Editing an antibody Fv against a DUF218 domain-containing protein

The target is a DUF218 domain-containing protein from the bacterial candidate phyla: MIAILCAHVKKDETGRWVSTGWEDSDFDHGMPGGKMRNIAVSHLAKKDPNEAVFVPGGRGHDIVGDTSDRPDLSDIVKSELVELGVPAGKIITEHRSNTTFEQLQVLSDYLQKNKKHDATIVTSDFHRERVRAMIDYFPQLESLRREAIKLLAAENILVESDRNRWEPLIAAFYANPKMTEIISREKKSIPQIQSGEYKI

The starting design, with each chain numbered sequentially: VH: EVQLQQSGPELVKPGASVKISCKASGYTNTNYEINWMKQSPEKSLEWIGEINMGTGKTTDNQKFKAKATLTVDKSSSTAYMQLKSLTSEDSAVYYCARLNLDYWGQGTSVTVSS VL: DIVLTQSPASLAVSLGQRATISCRASESLKLKRYNPVQWYQQKPGQPPKVLIYAAKFLQSGVPARFSGSGSGTDFSLNIHPVEEDDIAMYFCQQSYKLSLTFGGGTKLEIK

In silico complex, binder last:
């Protein structure tokens, strides 16, 4: 099974809700780089056409501006995956998770309920250390500690697919000064998770 | 294609204020940031701060927080930097530049003379 | 603030030879596997022009004779072969941490 950890979303110029990308303005909408995760997952789904794609995400908690019309995060990401060529019938959505921890928990519950032992979890490279810490430390996520559970960076999948296109874009994305602030907050969360002080 | 066009040279007296403009042209206006730099006569470069052209949100270098005020006129795609309480130490060339400092304006010379 | 120390302050190189400019940071600039360090060329009376971003990536339109390398605290700009058009000041700059900071510059001359 392929699973995506969804990033934040924004309204584009047409008023449509879309995943954050890699432009400057995307750093003003919480977690950037959601489009990279979507494209990376579409590449994995094309390589393994029998694999389901698990897309968690509800309304979320960190909302800027008027968001009364915002669809669930999972519906936004599903729409984008379909546009990228992932068949809608392969996509499993979840509509109640609002945080990274909750996305991991509903994935864990889904895998247990359906007796699945293998999953590839896709997130951004800057996010992997916090996700790893949650998986390793929180008892609720124990089922995600198996060797058959992979945690992959979207950036690595993209570079493998087309290095000439993606490596410069990813390098520029990580050269943005706002990325340093994001990574600093990610790293600060790791001791909080390990001490039990982290807010789920 | 994309150009950042700055206002012309300024000759000002100590204690005065000056407002430098930076107009973006040849670019489909979006949410991007304009950075401001000071280059001293010894050619050292200092980052003053940045402003988001869509939202007007600023991030300032603490050193320049009392000296420089960054604003934007979204309708004209023009960023502004106001320098106040000018002294001879403010005499420099001031640049605006786009994201990752990949496009720079031509520079605005400010000379503070008594 | 992160201090970037460039060396040498001035460099004279024969046409066709290699010029190497160093930039040392006061703390590690390694951001995961990325190094948010840029290199700029500034000719007299002109604004700076970006040559290299993220330590090693060549800006579009910049000749391949420019290259960048380094990680952590130590970064280099290489010019090979050096041409007359390369007479300029060169600056490194970090975007690892706000405030953005620049190196003191290196003047390249042809000998």
């Amino acid at each position: 099974m392929i699973a995506i950890l969804c990033a934040h979303v924004k309204k584009d110029e047409t008023g449509r809700w879309v995943s954050t990308g890699w432009e400057d303005s995307d750093f003003d909408h919480g977690m950037p780089g959601g489009k990279m995760r979507n494209i990376a997952v579409s590449h994995l789904a094309k390589k393994d056409p029998n694999e389901a794609v698990f897309v968690p995400g509800g309304r979320g908690h960190d909302i800027v501006g008027d968001t009364s019309d915002r669809p669930d995060l999972s519906d936004i990401v599903k729409s984008e995956l379909v546009e990228l060529g992932v068949p809608a019938g392969k996509i499993i959505t979840e509509h109640r998770s609002n945080t990274t921890f909750e996305q991991l928990q509903v994935l864990s519950d889904y895998l247990q309920k359906n007796k699945k032992h293998d999953a590839t979890i896709v997130t951004s490279d800057f996010h992997r250390e916090r996700v790893r810490a949650m998986i390793d430390y929180f008892p609720q996520l124990e089922s995600l500690r198996r060797e058959a559970i992979k945690l992959l960076a979207a950036e690595n999948i993209l570079v493998e697919s087309d290095r000439n296109r993606w490596e410069p874009l990813i390098a520029a994305f990580y050269a943005n000064p706002k990325m340093t602030e994001i990574i600093s907050r990610e790293k600060k969360s790791i001791p909080q998770i390990q001490s039990g002080e982290y807010k789920i | 294609e994309v150009q950042l066009q700055q206002s012309g040279p300024e000759l000002v007296k100590p204690g005065a204020s000056v407002k430098i403009s930076c107009k973006a042209s040849g670019y489909t206006n979006t949410n991007y940031e304009i950075n401001w730099m000071k280059q001293s006569p010894e050619k050292s470069l200092e980052w003053i701060g940045e402003i988001n052209m869509g939202t007007g949100k600023t991030t300032d270098n603490q050193k320049f927080k009392a000296k420089a005020t960054l604003t934007v006129d979204k309708s004209s795609s023009t960023a502004y930097m106001q320098l106040k309480s000018l002294t001879s130490e403010d005499s420099a060339v001031y640049y605006c530049a786009r994201l990752n400092l990949d496009y720079w304006g031509q520079g605005t010379s400010v000379t503070v003379s008594s | 603030d992160i201090v970037l120390t460039q060396s040498p302050a001035s460099l004279a190189v024969s046409l066709g030879q290699r010029a190497t400019i160093s930039c040392r940071a006061s703390e590690s600039l390694k951001l995961k596997r990325y190094n948010p360090v840029q290199w700029y060329q500034q000719k007299p009376g002109q604004p700076p022009k970006v040559l290299i971003y993220a330590a090693k990536f060549l800006q579009s339109g910049v000749p391949a004779r420019f290259s960048g390398s380094g990680s952590g605290t130590d970064f280099s700009l290489n010019i090979h072969p050096v041409e007359e058009d390369d007479i300029a000041m060169y600056f490194c700059q970090q975007s690892y941490k706000l405030s953005l900071t620049f190196g003191g510059g290196t003047k390249l001359e042809i000998k």

All structures here are computed, and the effect of each edit is inferred from those predictions rather than measured.

The first mutant carries VL S95R and Y96H, and the modelled interface deteriorates. VL S95 hydrogen-bonds to the backbone of target A175, whereas arginine only rests against target P177. Histidine loses the backbone hydrogen bond that VL Y96 makes to target T180 and finds no lasting partner. Losing these two CDR-L3 anchors is a plausible cause, though the edits cannot be judged separately. The starting design stays.

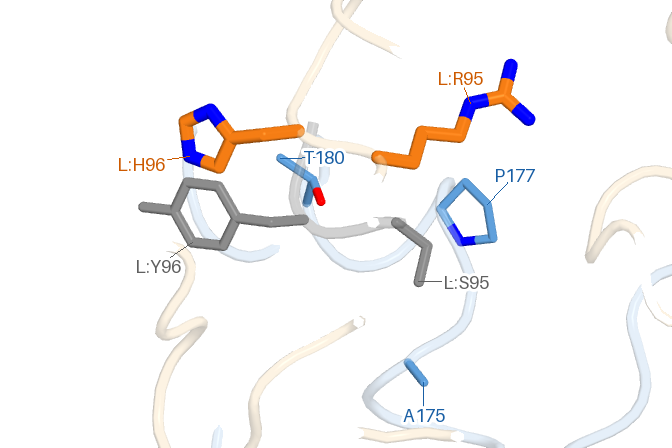
VL S95R and Y96H beside target A175, P177 and T180, with old side chains gray, new ones orange and target residues blue. The close-ups each come from a single predicted structure, whose polar contacts are dashed; only those that persist from model to model count as bonds in the text.

With VH N31D and VL K32M, the modelled interface improves. VL K32, in CDR-L1, touches target D125 and forms a salt bridge with target E129. Methionine gives up the bridge but adds contacts with target F126, Y174 and I183, a nonpolar patch that should suit a flexible, uncharged side chain. VH D31 stays against target S25 and gains a backbone hydrogen bond to it, although its charge lies near that of target D28. Both edits are carried forward.

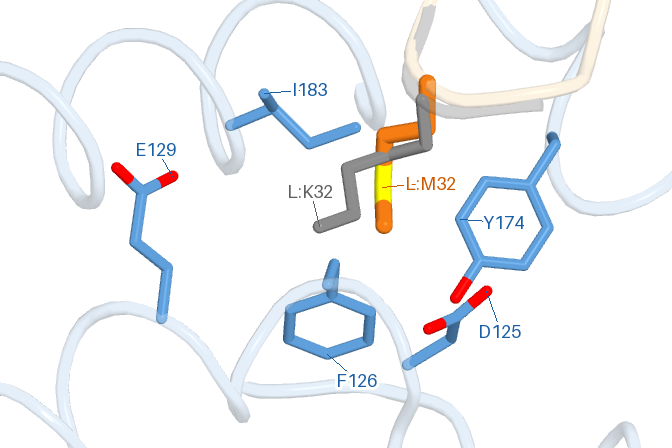
VL K32M with target D125, F126, E129, Y174 and I183.

VL M32G and R33K come next, and the modelled interface deteriorates sharply. In the best design so far, VL M32 covers the nonpolar patch while VL R33 forms a salt bridge with target D125 and a hydrogen bond with target N156. The mutant cannot be placed reliably on the target, so its contacts are unknown. Glycine removes a side chain and may loosen the loop, but the lysine could also contribute. Neither edit is kept.

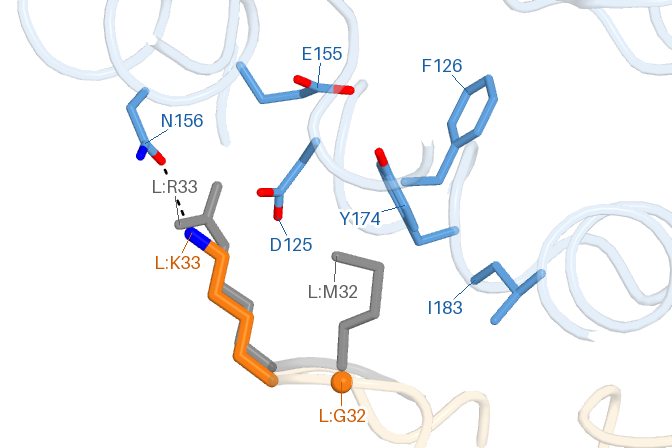
VL M32G and R33K with target D125, F126, N156, Y174 and I183.

The single edit VL L98Y improves the modelled interface. Leucine at this CDR-L3 position touches only target P177, while tyrosine reaches target K178 as well. A broad ring can lie against both proline and the hydrocarbon stem of lysine, which may explain the gain. Elsewhere, VH K57 gains a salt bridge to target D28 as VH N52 loses its hydrogen bond there, and VH N100 gains a hydrogen bond to target D24. This becomes the best design so far.

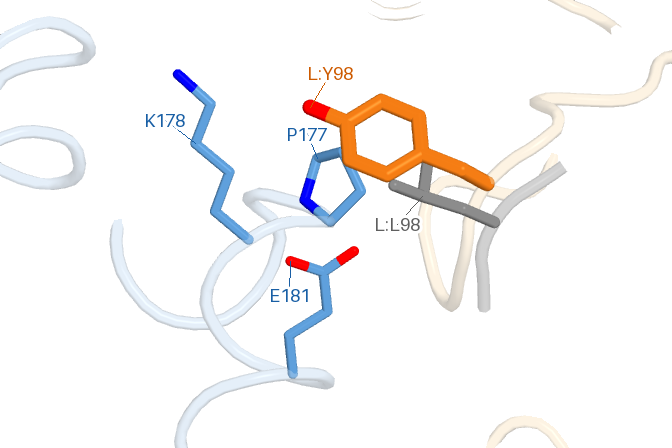
VL L98Y beside target P177, K178 and E181.

At the same position, VL Y98S makes the modelled interface deteriorate. Serine only grazes target P177 and does not reach K178, and the bridge from VH K57 to target D28 disappears. Taken with leucine, this suggests that the site rewards a side chain large enough to span target P177 and K178. Tyrosine stays.

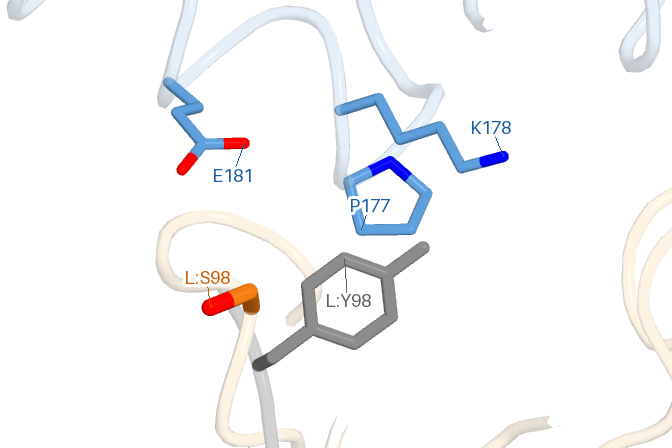
VL Y98S beside target P177, K178 and E181.

The next mutant is VL P36W, in which the modelled interface deteriorates greatly. The CDR-L1 proline sits against target A175, but tryptophan meets target I183, S184 and K187, with the whole Fv docked differently. The bulky ring probably cannot fit where proline does, and the loop may also miss proline's rigidity. The edit is dropped.

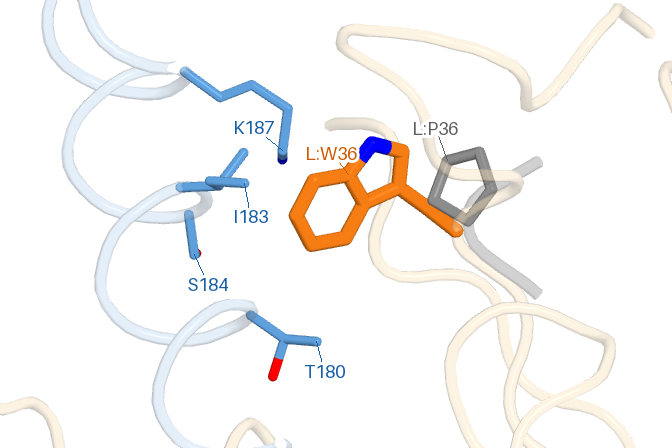
VL P36W with target T180, I183, S184 and K187, the old binder superimposed on the new pose.

When VH E33D is paired with VL L31V, the modelled interface improves. The shorter acid in CDR-H1 keeps the salt bridge to target K178 and gains a backbone hydrogen bond to target D24, despite lying near the negative charges of target D24 and D28. In CDR-L1, valine trades leucine's contacts with target M179, T180 and I183 for one with Y174, and VL R33 loses its bridge to target D125. Either smaller side chain might let its loop settle better, so the credit cannot be assigned. Both join the best design so far.

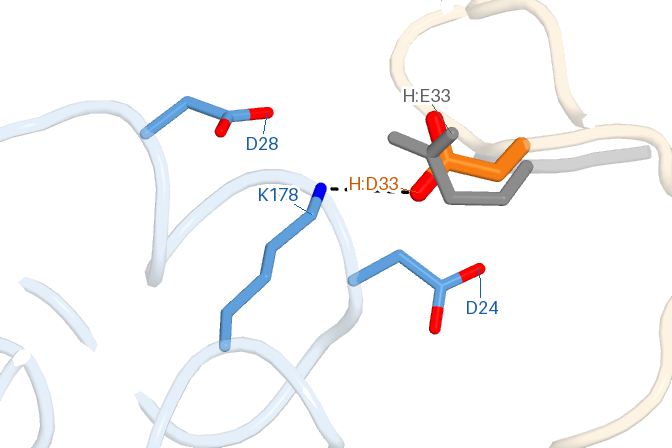
VH E33D among target D24, D28 and K178.

Combining VL M32I with Y34Q brings a large deterioration in the modelled interface. Isoleucine keeps the nonpolar patch but loses target D125, while glutamine keeps target A171 and Y174 but loses I170. VL R33 picks up both lost partners, evidently without making up the difference. Branching at VL 32, loss of the ring at VL 34, or both may spoil the fit, and neither edit is retained.

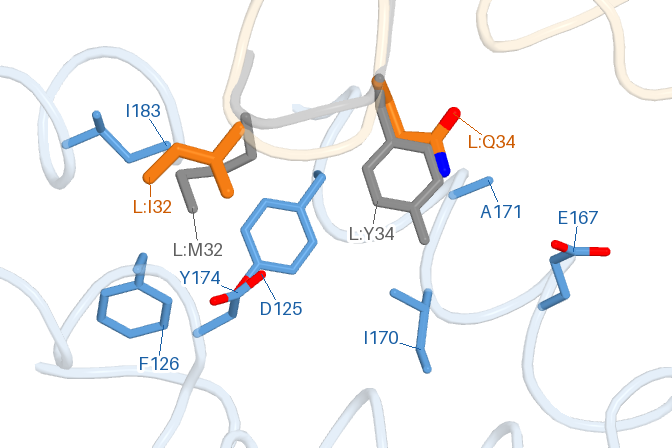
VL M32I and Y34Q with target D125, F126, I170, A171, Y174 and I183.

VH D33T leaves the modelled interface about the same. Threonine loses the salt bridge to target K178, but it hydrogen-bonds to target D24 and removes a negative charge from beside target D24 and D28. VH N52 also regains its hydrogen bond to target D28. Lost attraction and relieved repulsion may roughly cancel. Aspartate remains.

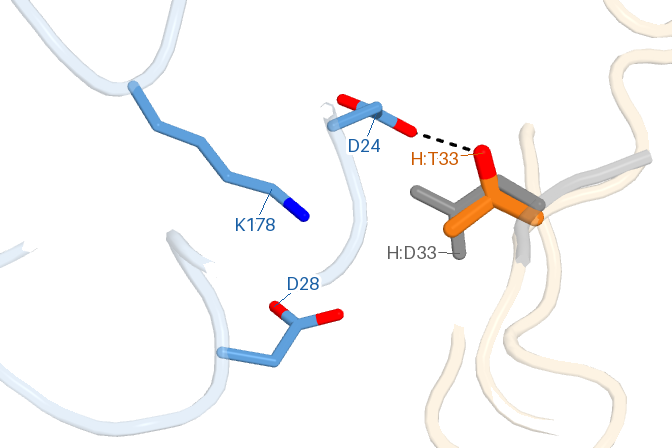
VH D33T among target D24, D28 and K178.

With VH D31N and VL Y98F, the modelled interface is essentially unchanged. Where aspartate engages target S25, asparagine hydrogen-bonds to target D24 and the backbones of S25 and D26, but VH D33 and N100 lose their hydrogen bonds to target D24. Phenylalanine covers target P177 and K178 as tyrosine does, suggesting that the hydroxyl matters little. The edits are not carried forward.

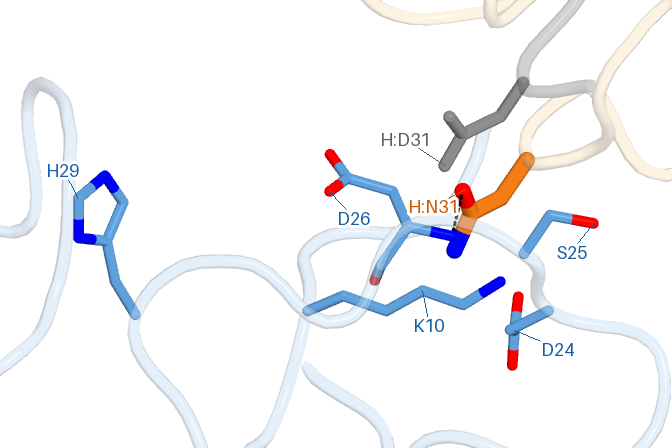
VH D31N with target K10, D24, S25, D26 and H29.

On its own, VL M32E causes the modelled interface to deteriorate. Glutamate still touches target Y174 and I183 but loses D125 and F126, and a restored bridge from VL R33 to target D125 does not compensate. A carboxylate is probably a poor match for a nonpolar patch bordered by an acid. Methionine stays, now with evidence from an isolated edit that this position matters.

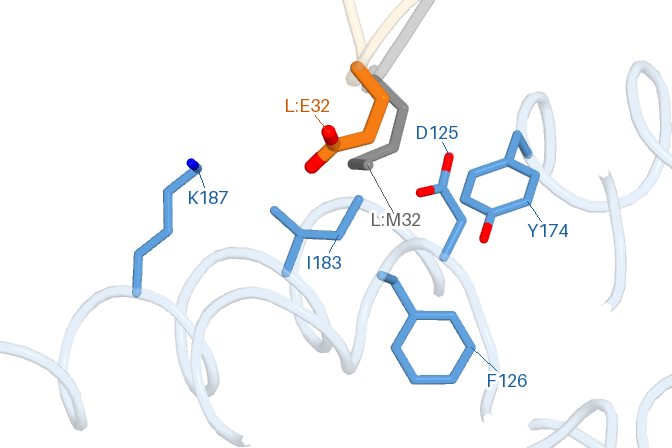
VL M32E with target D125, F126, Y174, I183 and K187.

In the mutant with VL Y34L and Y96L, the modelled interface deteriorates severely. VL L96 preserves both the packing and the backbone hydrogen bond at target T180. VL L34, like glutamine before it, loses target I170, and VL A54 also slips off target A171. This points toward a need for the larger ring at VL 34, although neither replacement there is tested alone. Both tyrosines are retained.

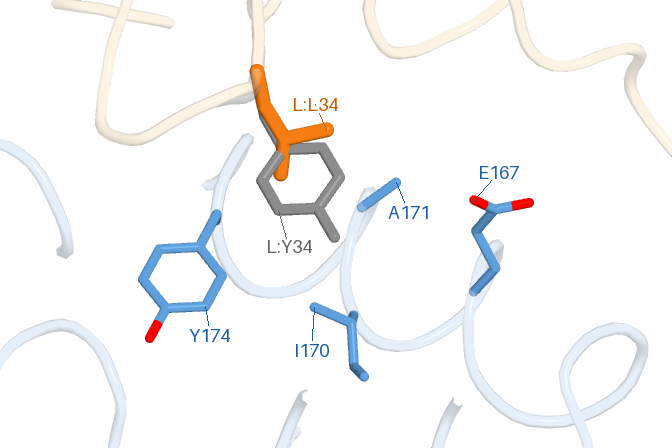
VL Y34L beside target E167, I170, A171 and Y174.

VH D33N with VL Y98F makes no appreciable difference to the modelled interface. Asparagine behaves much like threonine, giving up the bridge to target K178, shedding the like-charge pairings and hydrogen-bonding to target D24. It also touches target S25. Phenylalanine again spans target P177 and K178. The best design so far stands.

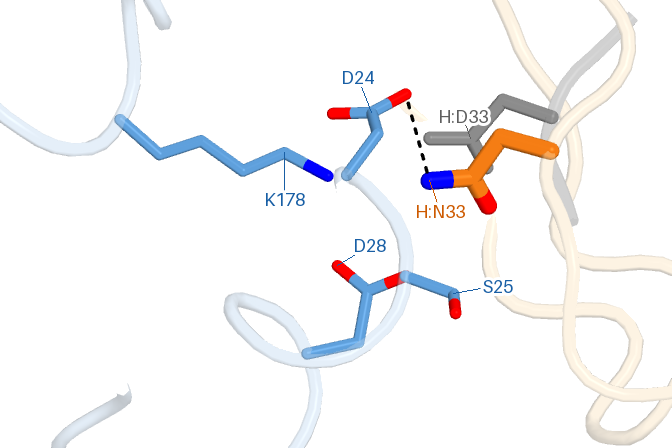
VH D33N among target D24, S25, D28 and K178.

After VL M32Y and F57W, the modelled interface deteriorates. Tyrosine keeps target F126, Y174 and I183 but loses D125, as isoleucine does. Tryptophan, in CDR-L2, touches the same target residues as phenylalanine, E167, P168 and A171, so the contacts do not reveal whether it contributes. A rigid ring at VL 32 may follow the surface less well than methionine. Both edits are discarded.

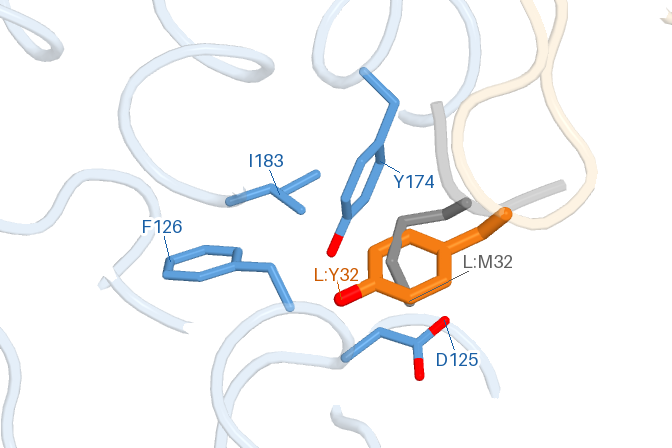
VL M32Y with target D125, F126, Y174 and I183.

The best design overall carries VH N31D and E33D with VL L31V, K32M and L98Y. Its modelled interface is greatly improved over the start and is predicted with confidence.

Its sequence is: VH: EVQLQQSGPELVKPGASVKISCKASGYTNTDYDINWMKQSPEKSLEWIGEINMGTGKTTDNQKFKAKATLTVDKSSSTAYMQLKSLTSEDSAVYYCARLNLDYWGQGTSVTVSS VL: DIVLTQSPASLAVSLGQRATISCRASESLKVMRYNPVQWYQQKPGQPPKVLIYAAKFLQSGVPARFSGSGSGTDFSLNIHPVEEDDIAMYFCQQSYKYSLTFGGGTKLEIK

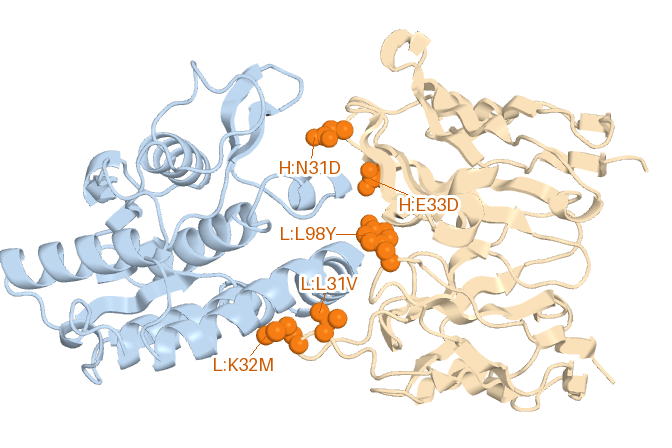
The whole final complex, with the target pale blue, the binder pale orange and side chains that differ from the start as orange spheres.

The predictions favor a binder whose VL loops cover the target's largely helical surface from E167 to I183, together with nearby D125 and F126. At VL 32 they favor a long, flexible, nonpolar side chain: methionine is the only residue tried that is seen to span target D125, F126, Y174 and I183. At VL 98 they favor an aromatic ring over target P177 and K178, with phenylalanine apparently serving as well as tyrosine. VL P36 is best kept against target A175. Paired edits give less direct support for VL V31 against target Y174, VL Y34 across target I170, A171 and Y174, and the hydrogen bonds from VL S95 and Y96 to target A175 and T180.

VH meets a more polar region around target D24, S25, D28 and K178, where the predictions are more tolerant. Small hydrogen-bonding side chains suit VH 31 and 33, and neither appears to need a negative charge. The changes to avoid are in VL: an acid at 32, a very small side chain at 98 and great bulk at 36. With less certainty, the predictions also disfavor glycine, branching or a ring at VL 32, loss of the ring at VL 34, and a long, charged replacement for VL S95.